# Antibody Fv variants against a halobacterial output domain

The target was the Halobacterial output domain-containing protein from Natronoarchaeum.

Target sequence: MSSTALSDESARTVAEKVVDAISDAEGEAATELTPPLYDAIDPEALDAVTESMNSEGTIAFEYCGHEVRVDGDGEISIDG

Starting Fv, numbered sequentially along each chain: VH: QVQLVQSGAEVKKPGSSVKVSCKASGYTFTSAFINWVRQAPGQGLEWMGRVNPYNGKTDYAEKFKKRVTITADKSTSTAYMELSSLRSEDTAVYYCARQLNLEGYFDYWGQGTLVTVSS VL: EIVLTQSPDFQSVTPKEKVTITCSANSAVNYLYWYQQKPDQSPKLWVHGTSNLASGVPSRFSGSGSGTDFTLTINSLEAEDAATYYCHHLEKSSSTFGGGTKVEIK

Predicted structure:
Amino acid sequence: MSSTALSDESARTVAEKVVDAISDAEGEAATELTPPLYDAIDPEALDAVTESMNSEGTIAFEYCGHEVRVDGDGEISIDG
Amino acid sequence: QVQLVQSGAEVKKPGSSVKVSCKASGYTFTSAFINWVRQAPGQGLEWMGRVNPYNGKTDYAEKFKKRVTITADKSTSTAYMELSSLRSEDTAVYYCARQLNLEGYFDYWGQGTLVTVSS
Amino acid sequence: EIVLTQSPDFQSVTPKEKVTITCSANSAVNYLYWYQQKPDQSPKLWVHGTSNLASGVPSRFSGSGSGTDFTLTINSLEAEDAATYYCHHLEKSSSTFGGGTKVEIK
């Protein structure tokens, strides 16, 4: 069971948060997601770009059939 | 902090089996794969397989798939690797290692378990 | 199936000298990972995503490469860097390691 919430962001990278958000949206464990994140977007690049963006910037990509949006504060939205 | 703590060293006879445990703490056990890697004395690292602790699905290296069984117990946050029909060439240190479903790297490793197979 | 070939198998290097370790794949891979292992210890993640140093890894280390050819470099060897270094790649849920490169202080 995925029990990851977005309540403790201090230890998690944005890439980890994305996987957790999709896991929650799918109702599937992070380890069940297909494909792994690196097949959809470079996790290292995602973290680096997000770190350099201002708070109004966003990046959007498709993962596991969802539209993922990440803002410069590291907040993640799915399909919205 | 993430920790993987393995069971103690074992001495085994040829033809027997060994089961090594790997207890995980510091993260949600079902959110990451557990891999098993062995290293014979003086040799390199050799991947044996992995388990998805959420549902018990496994991926095994072809070399080991007829002799290895990798399992996970969600209630104790513990993964297991059992190797049967032991031979002297199975003498090695056996490691467990965590892999998040982000990339292929193993970010945390257990301390290793020496298994010695001798007559 | 991906095969990783490391070179050299062994280097004995004077302190403060540059160390270069190569890992060659038999076909193109997107990322390569590196691990450091000291005697009687577990491997430690050292470099991920080809060039990103893991937490706590000194800046004298760098990773580079693309396609089939990858390099781990220590620009000025310190005594604590004496270890064996392994490259690693994941393909289709199956992991592969290079044979390792042992670095010793001369």

All structures and outcomes were computed predictions, and none was confirmed by experiment.

## The loops facing target E32 and E44

The first variant combined heavy-chain Y54R with light-chain G49R. Y54 had rested against target A29 and E32, while G49 grazed target E44. The modelled interface deteriorated sharply, and the starting design remained the baseline. Neither arginine could be placed reliably. Adding positive charge near target glutamates was evidently not enough, perhaps because the glycine position had little room.

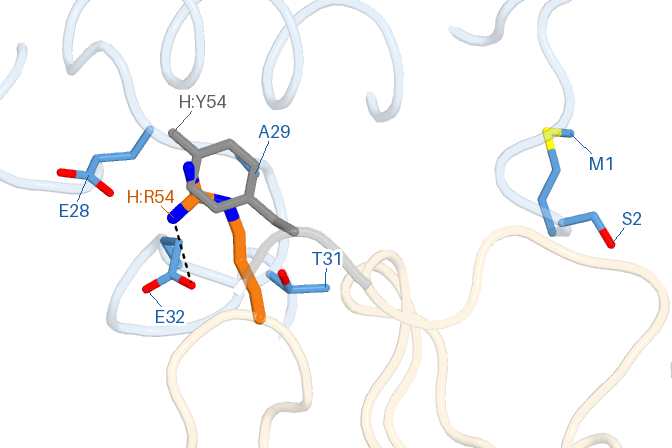
Heavy-chain Y54R near target A29, T31 and E32, with the old side chain gray, the new one orange and target residues blue. Throughout, dashed lines are the polar contacts of just the one model drawn; the text counts only contacts that most of the models share.

Heavy-chain N101M was tested with light-chain Y31K and G49H. N101 had hydrogen-bonded to the backbone of target A30 and L33, Y31 to target D42, and G49 lay at the edge of target E44. This variant came out far behind in the prediction. Its binding geometry was uncertain, so the loss could not be traced to any one swap.

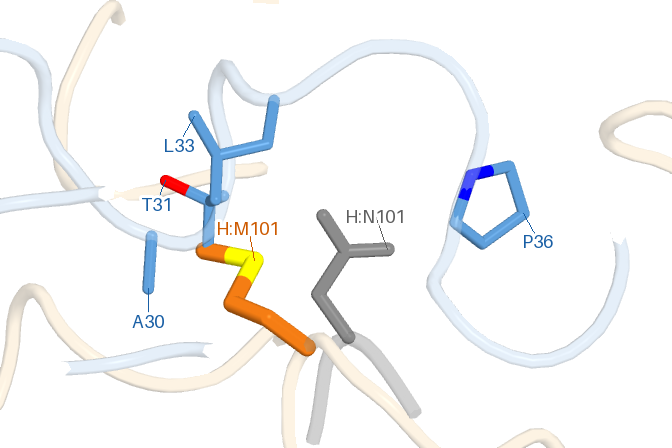
Heavy-chain N101M, laid onto the earlier design's pose, near target A30, T31, L33 and P36.

The heavy-chain swaps F33L and L102V shrank two hydrophobic residues. F33 had leaned on target T31, and L102 had contacted target E16 and V19 while forming a backbone hydrogen bond with target Y38. The modelled interface deteriorated severely. No dependable pose emerged, though the smaller side chains may have left gaps.

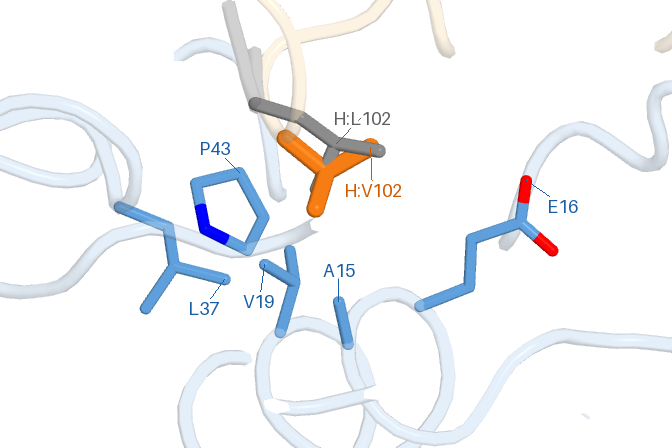
Heavy-chain L102V near target A15, E16 and V19.

Next came heavy-chain N55V and Y105R. N55 had hydrogen-bonded to target E32, and Y105 had only brushed target E44. The pair came out behind in the prediction. The new contacts were unresolved, but valine has no side-chain donor to replace the asparagine's bond, which was one plausible cost.

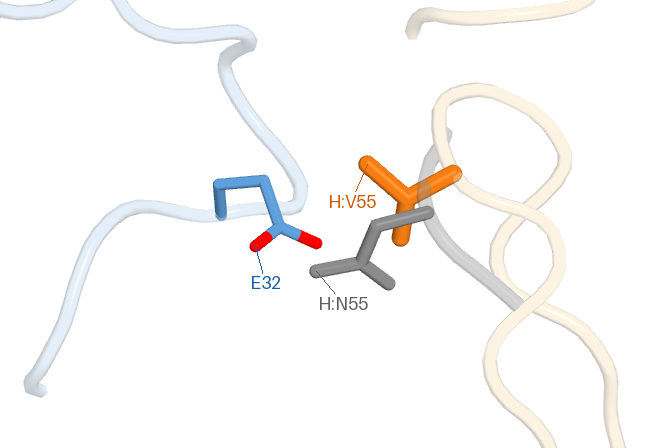
Heavy-chain N55V beside target E32.

## CDR-H3 and its neighbours

Heavy-chain L100P and E103G altered CDR-H3 at two points. L100 had touched target E16, and E103 had lain against target Y38 and the like-charged E44. The modelled interface deteriorated, and the complex could not be modelled with confidence. Proline restricts a backbone and glycine loosens it, so a distorted loop may have outweighed any relief from charge repulsion.

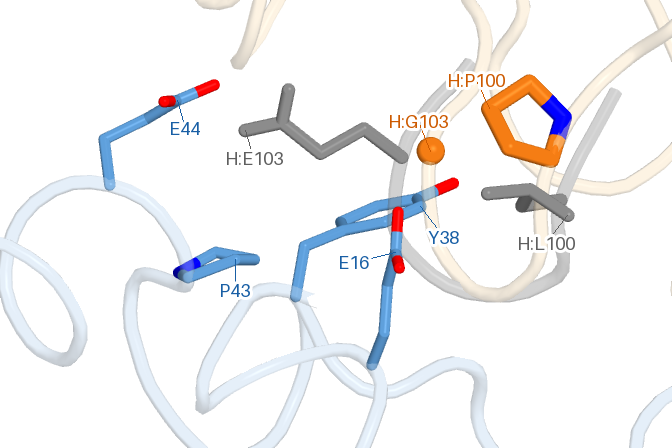
Heavy-chain E103G and L100P, laid onto the earlier design's pose, near target E16, Y38, P43 and E44.

Heavy-chain L100Y replaced the same leucine beside target E16, while light-chain H48N changed a framework histidine that hydrogen-bonded to target E44. The prediction put this variant behind the baseline. Its pose was unreliable, leaving open whether the bulkier tyrosine or the shorter reach of asparagine mattered.

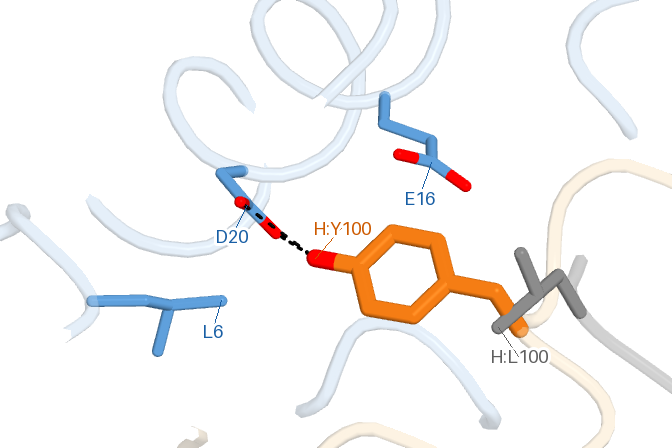
Heavy-chain L100Y near target L6, E16 and D20.

Another variant paired heavy-chain N52D and L102F. N52 had hydrogen-bonded to target T31 and E32, and L102 had sat against target E16 and V19. A large deterioration of the modelled interface followed. No contacts could be assigned with confidence, but aspartate might have repelled target E32, and phenylalanine might have crowded the leucine's site.

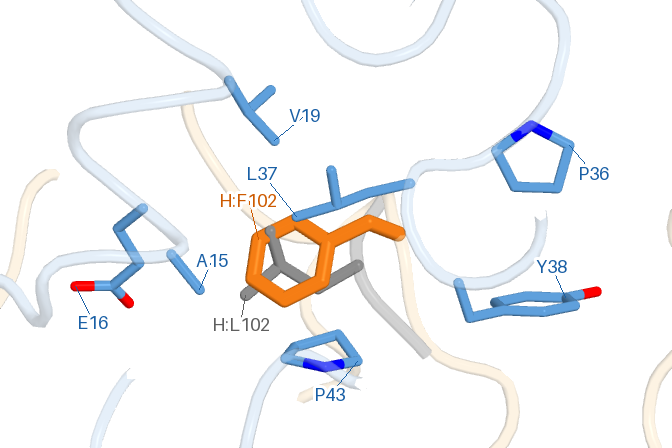
Heavy-chain L102F among target A15, E16, V19 and Y38.

Heavy-chain L102I reshaped that side chain facing target E16 and V19, and light-chain K92G removed a lysine with no consistent target contact. The modelled interface improved, and this variant became the baseline. In a shifted pose, I102 kept the leucine's contacts and added target A15 and P43, while the backbone of G92 hydrogen-bonded to target Y38. Isoleucine probably suited this partly nonpolar patch, and glycine may have let CDR-L3 approach more closely, though neither was tested alone.

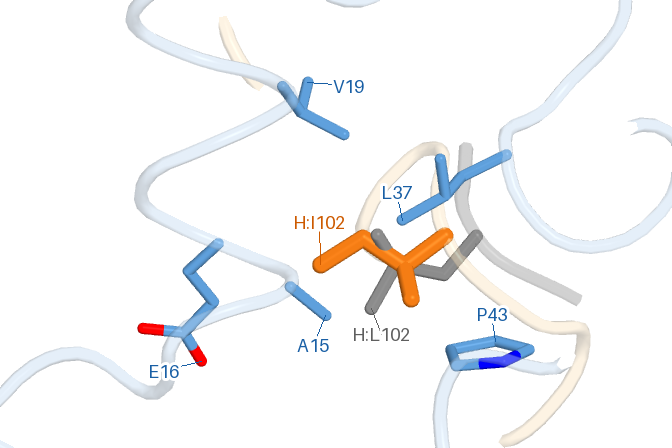
Heavy-chain L102I near target A15, E16, V19 and P43.

The heavy-chain swaps A32S, N101V and E103Y were then made together. A32 had skimmed target T31, N101 had bonded to the backbone of target A30 and L33, and E103 had contacted target Y38, P43 and E44. The variant came out far ahead in the prediction, and all three swaps were carried forward.

The pose moved again. Y103 hydrogen-bonded to target T13 and D47 and lay against A15, P43 and E44. V101 nestled against target A30 and T31, while S32 stayed peripheral. Heavy-chain Q99 gained a hydrogen bond to target Y38, and heavy-chain N52 lost its bond to target E32. Replacing a repelled carboxylate with a neutral ring that could both pack and hydrogen-bond probably helped, although its share was not isolated.

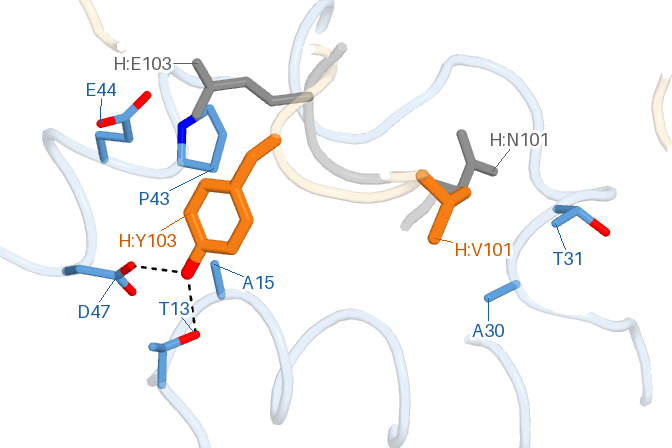
Heavy-chain E103Y and N101V near target T13, A30, T31, E44 and D47.

## Around target Y38, T31 and D47

Light-chain V29I and L90P changed a valine with no regular target contact and a leucine resting on target Y38. The modelled interface improved, and both swaps entered the baseline. I29 stayed off the target, P90 kept the contact with Y38, and heavy-chain R50 gained a hydrogen bond to that tyrosine. Proline may have steadied CDR-L3, but an indirect effect of I29 was also possible.

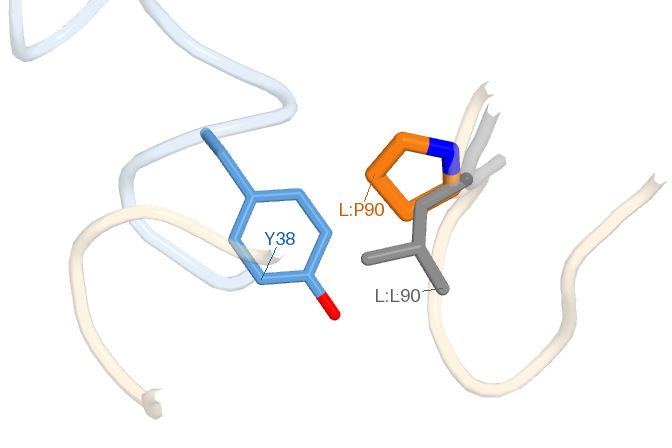
Light-chain L90P beside target Y38.

Heavy-chain S32R and R50V followed. S32 had lightly touched target S2 and T31, and R50 had supplied the recently gained bond to target Y38. The modelled interface was essentially unchanged, so the baseline stood. Neither new residue engaged the target consistently, and heavy-chain F33 and V101 lost their contacts with target T31 and A30, respectively. The R50 bond therefore seemed dispensable in this combination.

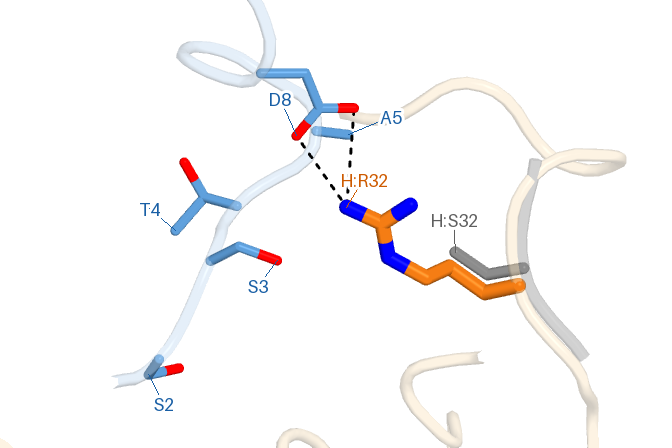
Heavy-chain S32R near target S2, S3, T4 and D8.

Heavy-chain T28D, N52A and Y105F were combined next. T28 and Y105 had grazed target S3 and E44, respectively, while N52 hydrogen-bonded to the backbone of target T31. This variant fell far behind in the prediction. D28 made no lasting contact, F105 remained marginal, and A52 only brushed T31. Heavy-chain Y54 also lost target E32, and Y103 lost target T13 and A15. Removing the asparagine's bond may have loosened the wider interface.

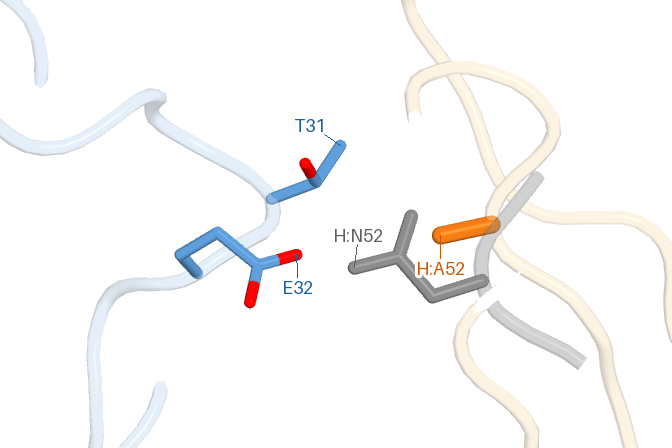
Heavy-chain N52A near target T31 and E32.

Heavy-chain T28A and Y103D replaced the threonine near target S3 and the tyrosine bonded to target T13 and D47. The modelled interface deteriorated. A28 did not engage the target, and D103 gave up the tyrosine's bonds and packing while placing a negative charge near target E44. That repulsion, resembling the one with the original glutamate, probably contributed.

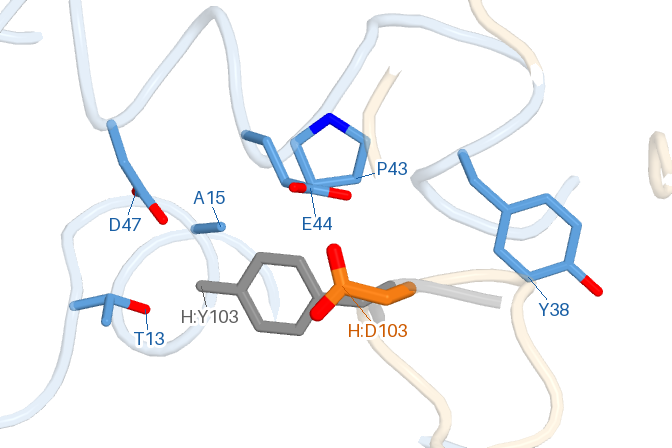
Heavy-chain Y103D near target T13, E44 and D47.

## The light-chain loops and CDR-H3

Light-chain Y31G and P90T changed two residues resting on target Y38. Y31 had also bonded to that residue's backbone and contacted target D42. The variant came out behind in the prediction. T90 still touched Y38, but G31 lost contact. Light-chain N30 picked up a bond to the Y38 backbone, while heavy-chain R50 and Y103 lost theirs to target Y38 and T13, respectively. The missing aromatic ring was a likely cost.

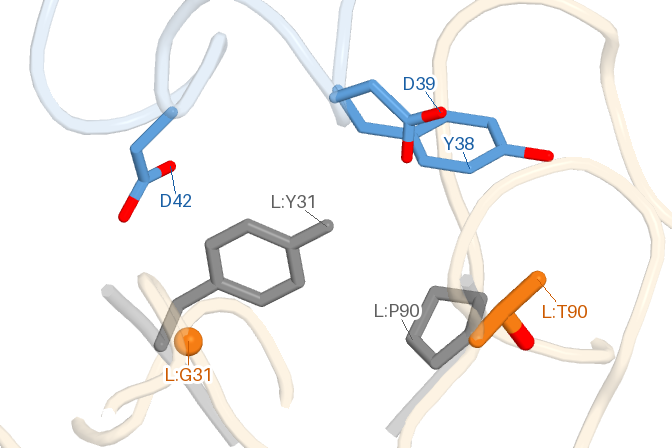
Light-chain P90T and Y31G near target Y38, D39 and D42.

Heavy-chain Y27R and Q99R accompanied light-chain Y31N. Y27 had made no stable target contact, Q99 had bonded to target Y38, and Y31 had spanned target Y38 and D42. Here the modelled interface deteriorated. R27 just reached target T4 and R99 preserved the bond to Y38, but N31 retained only D42. Asparagine probably covered too little of this surface, although heavy-chain R50 and N52 also lost their bonds to target Y38 and T31, respectively.

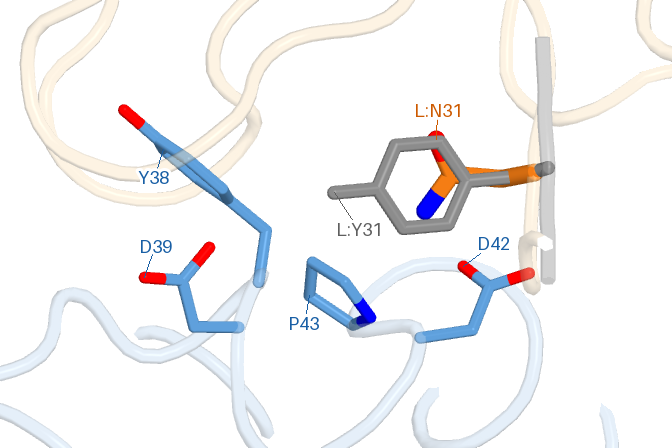
Light-chain Y31N near target Y38, D39 and D42.

Heavy-chain I102L and G104P were joined by light-chain G92Y. I102 had contacted target A15, E16 and V19, G104 had skimmed target Y38, and the G92 backbone had bonded to target Y38 and D39. The prediction placed this variant far behind. In a displaced pose, L102 exchanged target V19 for L6, P104 met target Y38, and Y92 lay against target T34 and P36 without the glycine's bonds. Added bulk at either glycine position may have prevented a close approach.

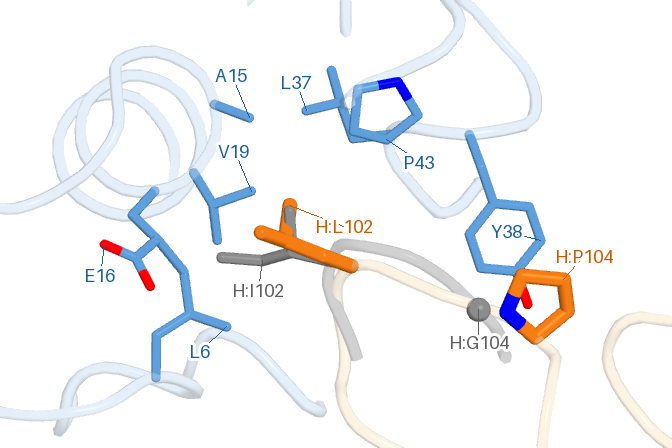
Heavy-chain I102L and G104P near target L6, A15, E16, V19 and Y38.

## What the target wants from a binder

The best design carried heavy-chain A32S, N101V, L102I and E103Y with light-chain V29I, L90P and K92G. It came out far ahead of the start in the prediction, with a confidently modelled interface.

Final sequence: VH: QVQLVQSGAEVKKPGSSVKVSCKASGYTFTSSFINWVRQAPGQGLEWMGRVNPYNGKTDYAEKFKKRVTITADKSTSTAYMELSSLRSEDTAVYYCARQLVIYGYFDYWGQGTLVTVSS VL: EIVLTQSPDFQSVTPKEKVTITCSANSAINYLYWYQQKPDQSPKLWVHGTSNLASGVPSRFSGSGSGTDFTLTINSLEAEDAATYYCHHPEGSSSTFGGGTKVEIK

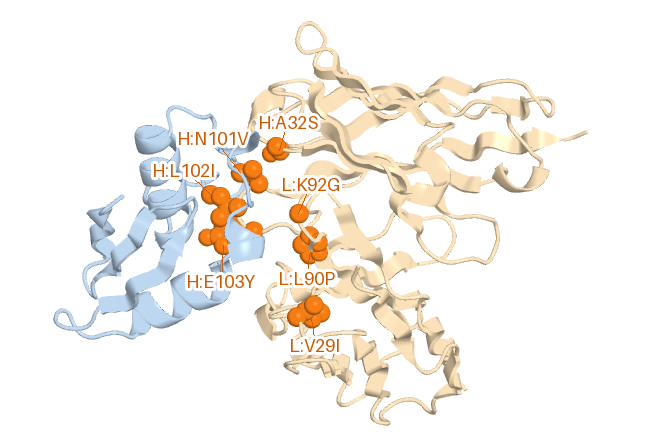
The final complex, with the target pale blue, the binder pale orange and side chains that differ from the start as orange spheres.

Because swaps were always combined, the preferences at single positions remained inferences. In the heavy chain, the predictions favored compact valine at 101 against target A30 and T31, isoleucine at 102 against target A15, E16 and V19, and tyrosine at 103 reaching target T13 and D47. They also favored keeping the amides of N52 and N55 and the rings of F33 and Y54 around target T31 and E32.

Target Y38 was a hub, best served in the models by a light-chain aromatic ring at 31, proline at 90 and glycine at 92, along with heavy-chain Q99. Target E44 took hydrogen bonds from light-chain H48, N52 and the G49 backbone.

The predictions disfavored acidic residues at heavy-chain 52 and 103, loss of the light-chain Y31 ring, and bulk at light-chain 49 and 92. Although the target surface was acidic, no variant that added arginine or lysine came out ahead, and the predictions instead favored close-fitting neutral side chains and well-placed hydrogen bonds.